Client: The target is DnaJ, a molecular chaperone from Neisseria, possibly just one domain: MTIDGLLEYWARWATARDDGGLGYGSSRLNVLMGGGVACGSGNNLPYGIDGDAVAMTVNNYIARQRPVMAAIIKQEYLHGGSQTIKAQRVSQQCGVMVSAQNYRVTLHRAVKKMQLHPEIAMLLQKLS

The starting binder is a nanobody, numbered sequentially: QVQLQESGGGLVQAGGSLRLSCATSTHLSDIRSVAWFRQAPGKEREFVAVLSIFGKRTDYANSVKNRFTISRDNAKNTVYLQMNSLKPEDTAVYYCAAVDRSDYVVLYEGEVNWGQGTQVTVSS

This is the structural model for those sequences.
Amino acid sequence: MTIDGLLEYWARWATARDDGGLGYGSSRLNVLMGGGVACGSGNNLPYGIDGDAVAMTVNNYIARQRPVMAAIIKQEYLHGGSQTIKAQRVSQQCGVMVSAQNYRVTLHRAVKKMQLHPEIAMLLQKLS
Amino acid sequence: QVQLQESGGGLVQAGGSLRLSCATSTHLSDIRSVAWFRQAPGKEREFVAVLSIFGKRTDYANSVKNRFTISRDNAKNTVYLQMNSLKPEDTAVYYCAAVDRSDYVVLYEGEVNWGQGTQVTVSS
Repeated sequence: MTIDGLLEYWARWATARDDGGLGYGSSRLNVLMGGGVACGSGNNLPYGIDGDAVAMTVNNYIARQRPVMAAIIKQEYLHGGSQTIKAQRVSQQCGVMVSAQNYRVTLHRAVKKMQLHPEIAMLLQKLS
Repeated sequence: QVQLQESGGGLVQAGGSLRLSCATSTHLSDIRSVAWFRQAPGKEREFVAVLSIFGKRTDYANSVKNRFTISRDNAKNTVYLQMNSLKPEDTAVYYCAAVDRSDYVVLYEGEVNWGQGTQVTVSS
């Protein structure tokens, strides 16, 4: 699985929680019945993989990043629009100036850094 | 911030064995996970193995599964990579990487801490 694929999986999981799905902390029943219900059969993880645990690992990693970096990752994978518009939203949210160029560079750096994190790199290997 | 020092690299014949060591500057209980990565010339650094204090899990890249074993010695604050049945394709600089547990207490991201690397060369 690519890092982009892993982040898209996380984004779908996070969106299901936000849209009035079963919410996070997904009930013990929801975890037992399917580990975060897949929204499309073609997007299921390999057999025997706990999808909620995968998504939680990614979610916790993003939540522990510096506010601007976390906001950029969230904006890119949870929201639509041009990167110029996304940079403006991040700037407003974080109270600092983020140009479209700074947004792109920071996103690229964040994704590369993520690929070399021990726990994320392990997921990318296990899901390939 | 934890500091890491790899050792145990060298030249070995194909089919041979080698054990790498990653000495940490802190007790292993202060570390969340330790991984080995490797980088061959002209290639990107790639995952090899991880040891997680969380659940005491170990995981391996498919290319090294059943040949490499990650382990630890808490008394020596050291994580090991036992490499058996070595192949020329295993030739690389091997790096240990750690995520410090205390970084989660201090507010933000756990930065990945890297060692300087140790060269492993496998001759045919």

Where does it sit?

Consultant: On a mostly helical site, where the target's Leu116, Pro118 and Met122 form a nonpolar patch flanked by charged residues. All structures and outcomes here are predictions, with no binding measured.

Client: Is the design with glutamate in place of Arg57 and aspartate in place of Glu111 predicted to bind better?

Consultant: Yes, far better, and it becomes the incumbent. In CDR3, Asp111 trades a salt bridge with the target's Lys113 for one with Arg64, plus a hydrogen bond to His117. In CDR2, Glu57 brushes the target's Lys126, where acid plausibly suits better than arginine. Neither replacement earns sole credit.

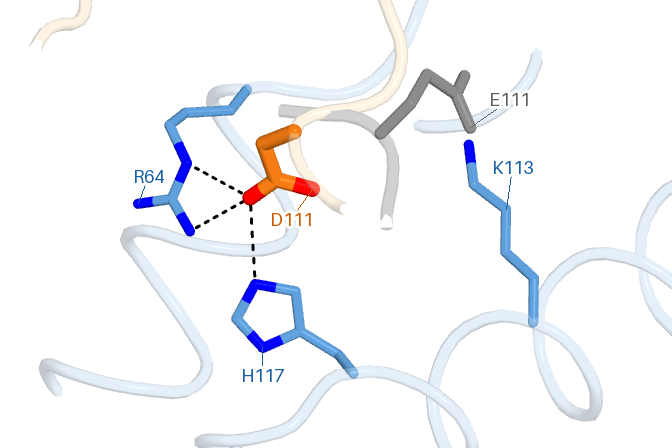
Aspartate in place of Glu111 near Arg64, Lys113 and His117, with the old side chain gray, the new orange and target residues blue. Each close-up shows one of several predicted models, with close polar atoms joined by dashes; only those that persist from model to model count as bonds in the text.

Client: Is threonine in place of Ala97, with phenylalanine in place of Tyr108, better, worse or the same?

Consultant: Predicted far worse, with no reliable pose. Both lie in CDR3: Ala97 grazes the target's Pro118, and Tyr108 rests on Arg66 and Pro67. Added bulk or the missing hydroxyl could be responsible.

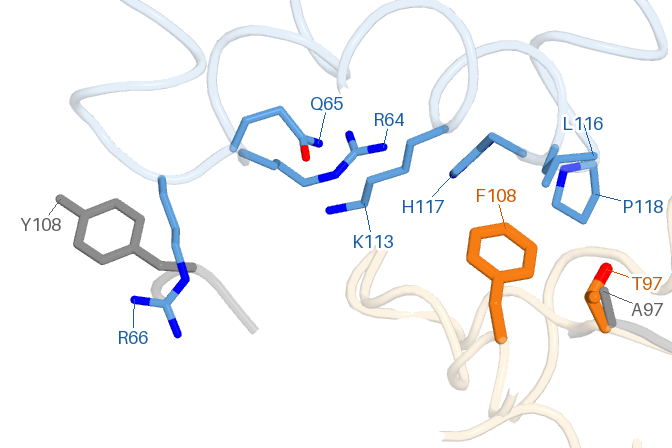
Thr97 and Phe108 near target Arg66 and Pro118.

Client: Could arginine in place of Ser52 and glutamine in place of Val99 cost some grip?

Consultant: Yes, the predicted grip loosens greatly, leaving placement uncertain. Ser52 meets the target's Met122, and Val99 covers His117 and Pro118. Long polar side chains may suit this patch poorly.

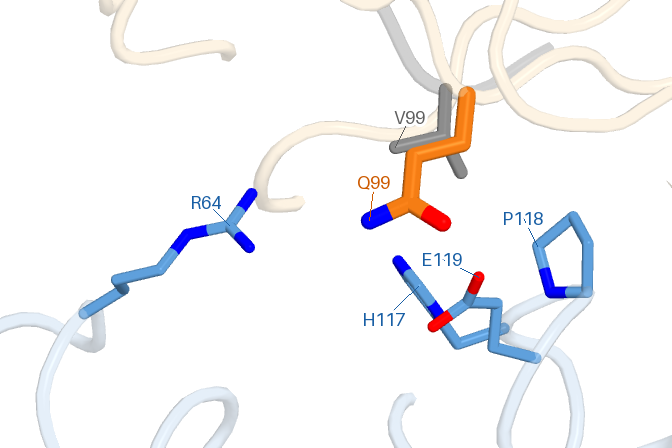
Glutamine in place of Val99 near target His117 and Pro118.

Client: How do valine in place of Thr58 and glycine in place of Ala97 affect the bound state?

Consultant: The modelled complex is strongly destabilised. Position 58 loses its faint touch on the target's Met122, while Gly97 still grazes Pro118. Binder Asp111 loses its hydrogen bond, though Glu109 gains contacts with target Arg64. These shifts hardly explain so large a drop.

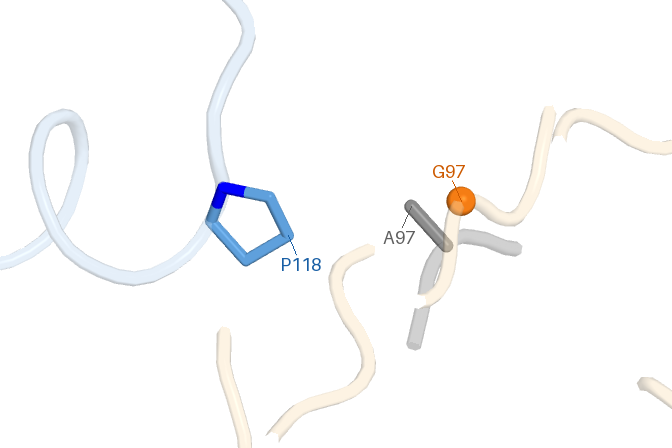
Glycine in place of Ala97 near target Pro118.

Client: Do proline in place of Ser52 and serine in place of Asp111 leave binding unchanged?

Consultant: No, predicted binding falls sharply, and no dependable pose emerges. Serine cannot keep Asp111's salt bridge to the target's Arg64, and proline may distort CDR2 beside target Met122.

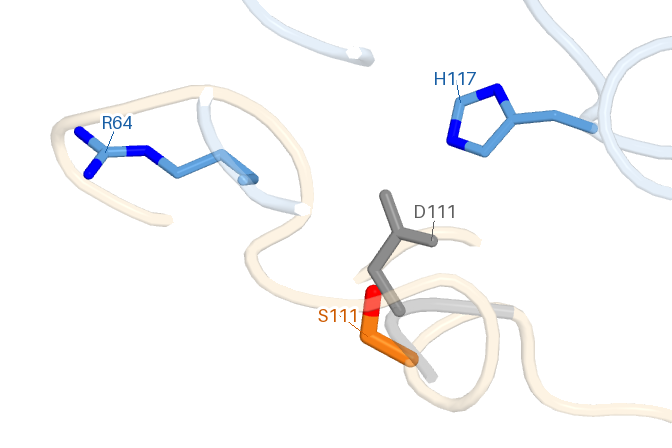
Serine in place of Asp111 near target Arg64 and His117.

Client: Do threonine in place of Ala97 and arginine in place of Tyr108 favour binding or disfavour it?

Consultant: They heavily disfavour it in the prediction, which settles on no pose. Arginine would put positive charge where tyrosine lies against the target's Arg66, but Thr97 is also a suspect.

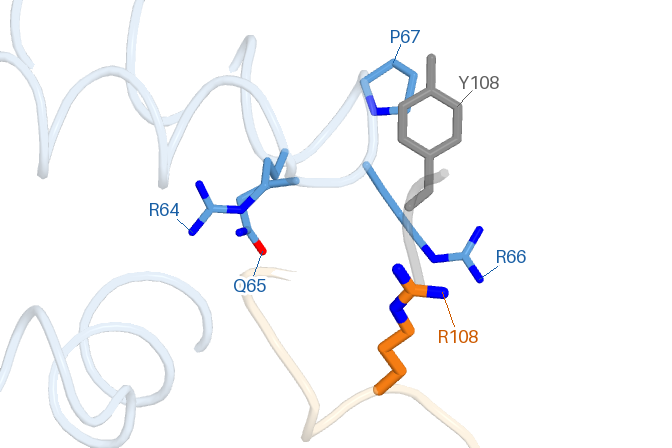
Arginine in place of Tyr108 near target Arg64, Arg66 and Pro67.

Client: Do phenylalanine in place of Ala35 and isoleucine in place of Val50 make a better predicted binder?

Consultant: No, a much worse one, without a trustworthy pose. Ala35 in CDR1 and Val50 in CDR2 both touch the target's Pro118, and Val50 also meets Met122. Enlarging both probably crowds a snug fit.

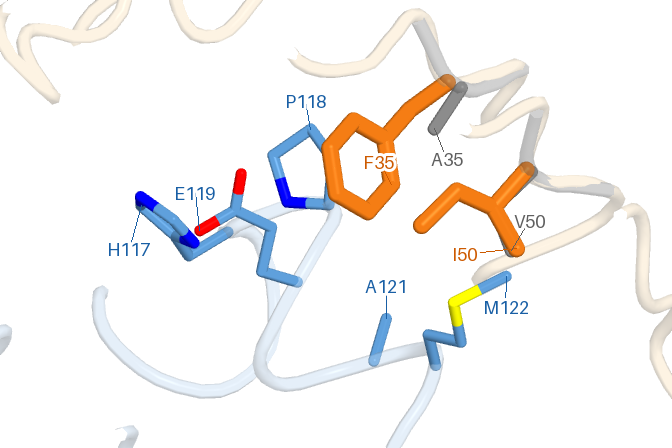
Phe35 and Ile50 near target Pro118 and Met122.

Client: How does leucine in place of Ala35, with isoleucine in place of Tyr108, compare with the incumbent?

Consultant: Predicted far worse. The binder shifts: Leu35 reaches the target's Met122 as well as Pro118, and position 108 leaves Arg66 and Pro67 for Pro118. Framework Glu44 loses its salt bridge to target Lys112. The new nonpolar contacts apparently cannot compensate.

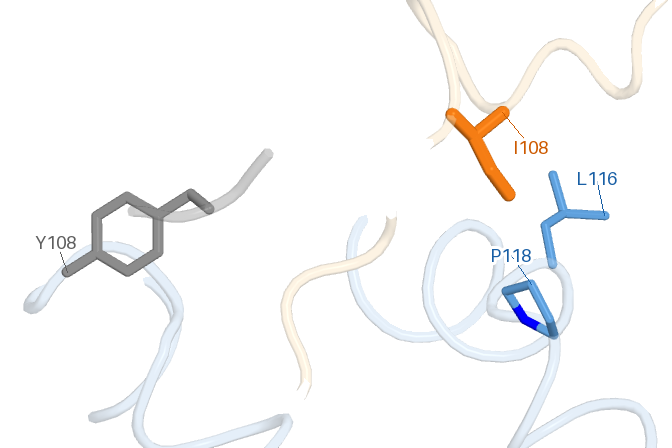
Isoleucine in place of Tyr108 near target Leu116 and Pro118.

Client: Could proline in place of Ala97 and phenylalanine in place of Tyr108 weaken the hold?

Consultant: Yes, the computed hold is far weaker and the pose unresolved. Proline could disturb the base of CDR3 near the target's Pro118, while phenylalanine removes a hydroxyl near Arg66. Their effects cannot be separated.

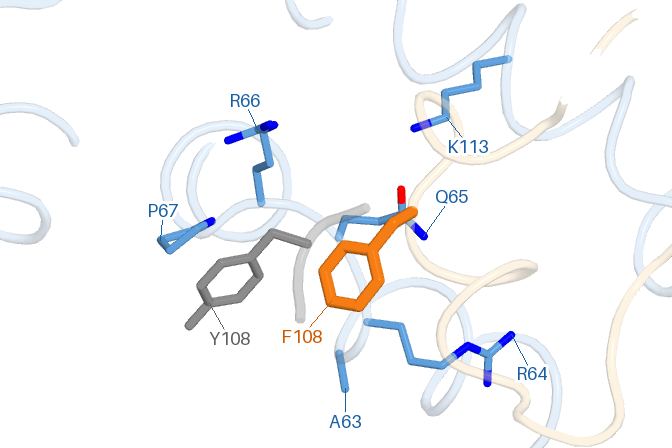
Phenylalanine in place of Tyr108 near target Gln65, Arg66 and Pro67.

Client: What does threonine in place of Ser33 do to the bound state?

Consultant: It stabilises the modelled complex, giving a new incumbent. This CDR1 position keeps its hydrogen bond to the target's Glu119 and now also nestles against Pro118 and Glu119. The extra methyl likely fills space without sacrificing the hydroxyl.

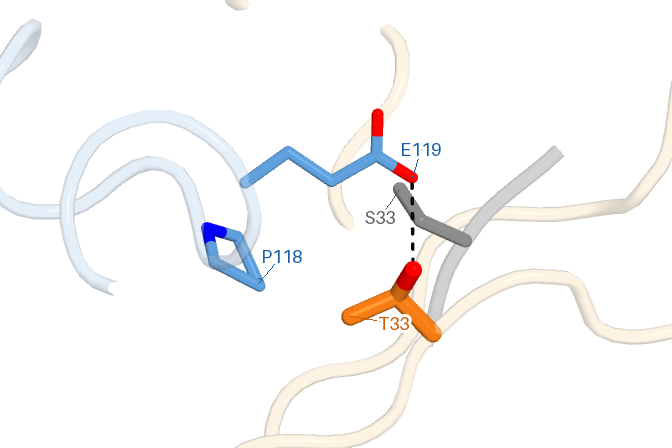
Threonine in place of Ser33 near target Pro118 and Glu119.

Client: Is binding unchanged with serine in place of Phe54 and aspartate in place of Glu109?

Consultant: Yes, predicted binding is about the same, so the incumbent stays. Position 54 makes no lasting target contact either way, and the shorter acid at 109 keeps the salt bridge to the target's Lys113.

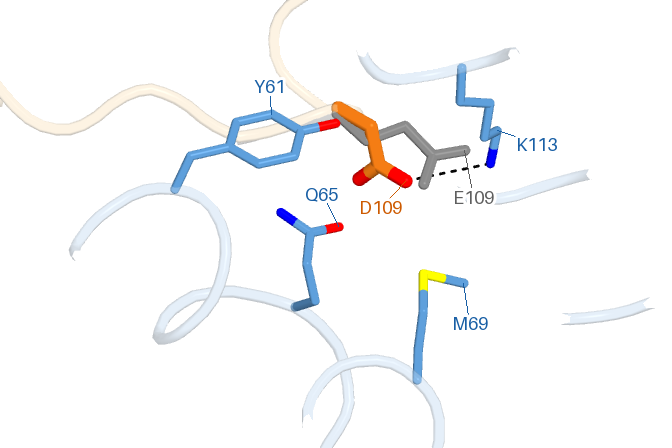
Aspartate in place of Glu109 near target Gln65 and Lys113.

Client: Do glutamine in place of Asp59 and histidine in place of Leu107 help binding or hinder it?

Consultant: They are predicted to help, and both enter the incumbent. Gln59 keeps contact with the target's Gln125 and adds Lys126. In CDR3, Leu107 lies against target His117, Glu119 and Ile120, whereas His107 meets Arg64. Longer reach at 59 or a polar ring at 107 may explain the gain.

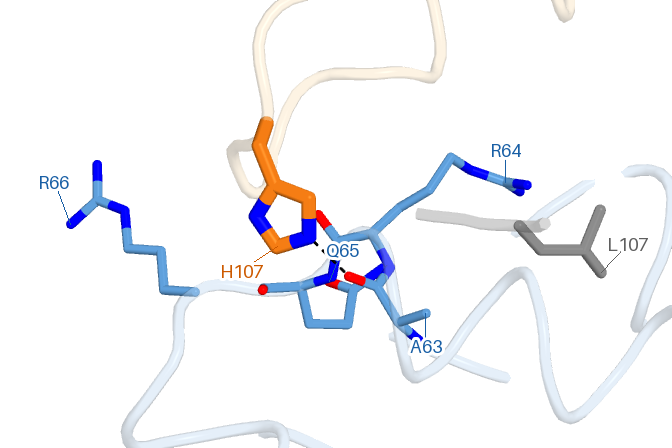
Histidine in place of Leu107 near target Arg64.

Client: Is asparagine in place of Ser52 predicted to bind better?

Consultant: No, comparably, and serine stays. Both touch the target's Met122, suggesting room for a modest polar side chain.

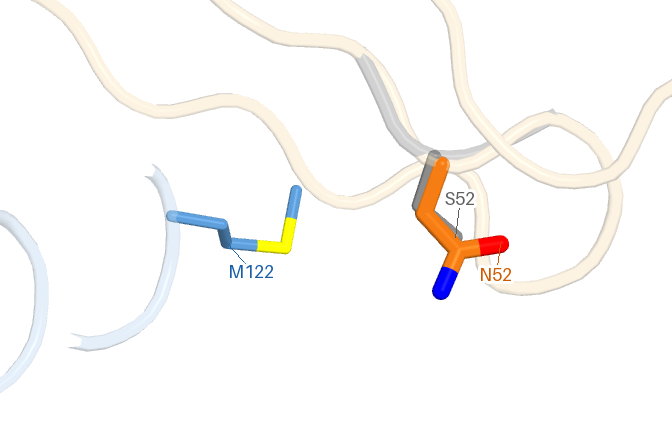
Asparagine in place of Ser52 near target Met122.

Client: Is aspartate in place of Glu109, on its own, better, worse or the same?

Consultant: Predicted about the same, so glutamate remains. Aspartate retains the salt bridge to the target's Lys113 and adds one to Arg66, without evident benefit. Either acid seems adequate.

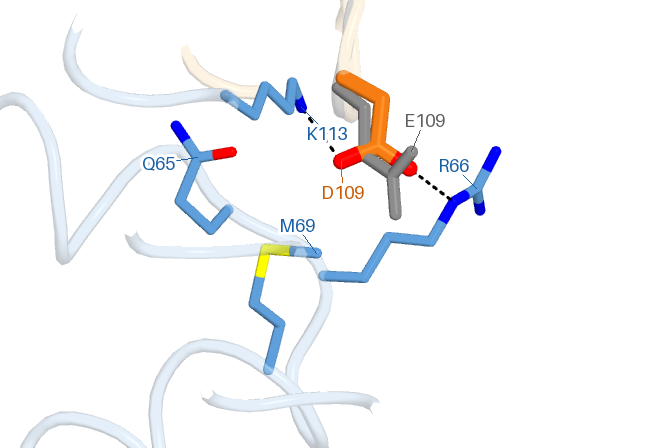
Aspartate in place of Glu109 near target Arg66 and Lys113.

Client: Could serine in place of Ala97 and aspartate in place of Ala98 loosen the grip?

Consultant: Yes, the predicted grip loosens drastically, with no convincing pose. Ala97 only skims the target's Pro118 and Ala98 has no stable contact, so the cause may be disrupted packing within the binder.

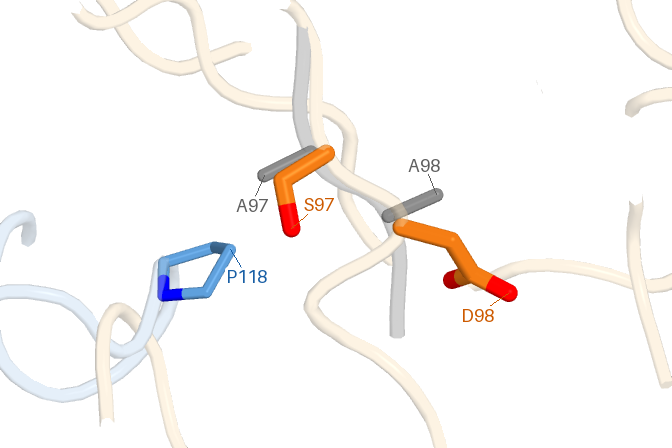
Ser97 and Asp98 near target Pro118.

Client: How does phenylalanine in place of Leu51 affect the bound state?

Consultant: The modelled complex is essentially unaltered, and leucine stays. Either side chain scarcely reaches the target's Met122, so the ring seems to add little.

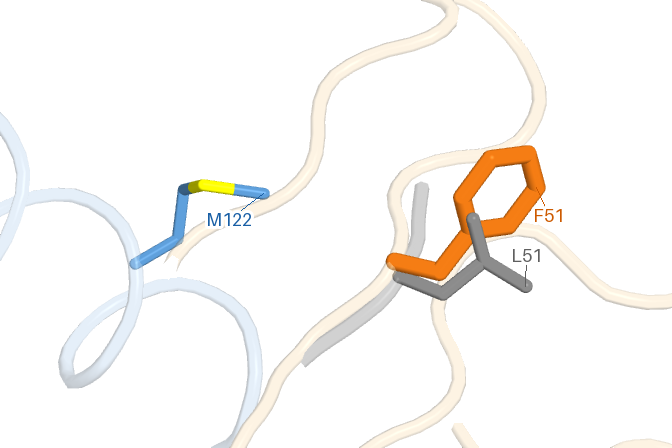
Phenylalanine in place of Leu51 near target Met122.

Client: Which design is best overall?

Consultant: The one carrying Thr33, Glu57, Gln59, His107 and Asp111, predicted to bind far better than the start, with a confidently modelled interface: QVQLQESGGGLVQAGGSLRLSCATSTHLSDIRTVAWFRQAPGKEREFVAVLSIFGKETQYANSVKNRFTISRDNAKNTVYLQMNSLKPEDTAVYYCAAVDRSDYVVHYEGDVNWGQGTQVTVSS

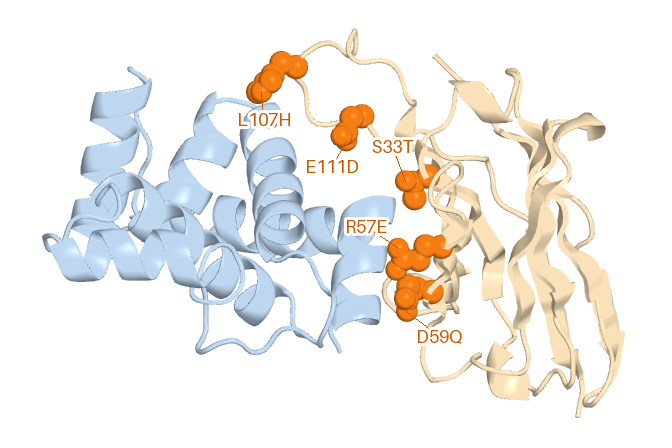
The final complex, with the target pale blue, the binder pale orange and changed side chains as orange spheres.

Client: What does this target want from a binder?

Consultant: The predictions favour compact side chains around its Pro118 and Met122: the binder's Ala35, Val50, Val99 and Val112, with serine or asparagine at 52. Thr33 adds both packing and a hydrogen bond to target Glu119, which binder Arg32 also engages. Framework Phe37, Phe47 and Trp114 cover the target's Leu116 and Ala121.

Around that core, acids suit the basic rim: binder Glu44 meets target Lys112, Glu57 meets Lys126, either acid at 109 meets Lys113, and Asp111 meets Arg64. Neutral polar Gln59 and His107 are favoured as a pair.

Avoid extra bulk at 35 and 50, arginine or proline at 52, losing the acid at 111, and replacing Ala97, Val99 or Tyr108. Those warnings all come from paired replacements, so individual blame remains uncertain.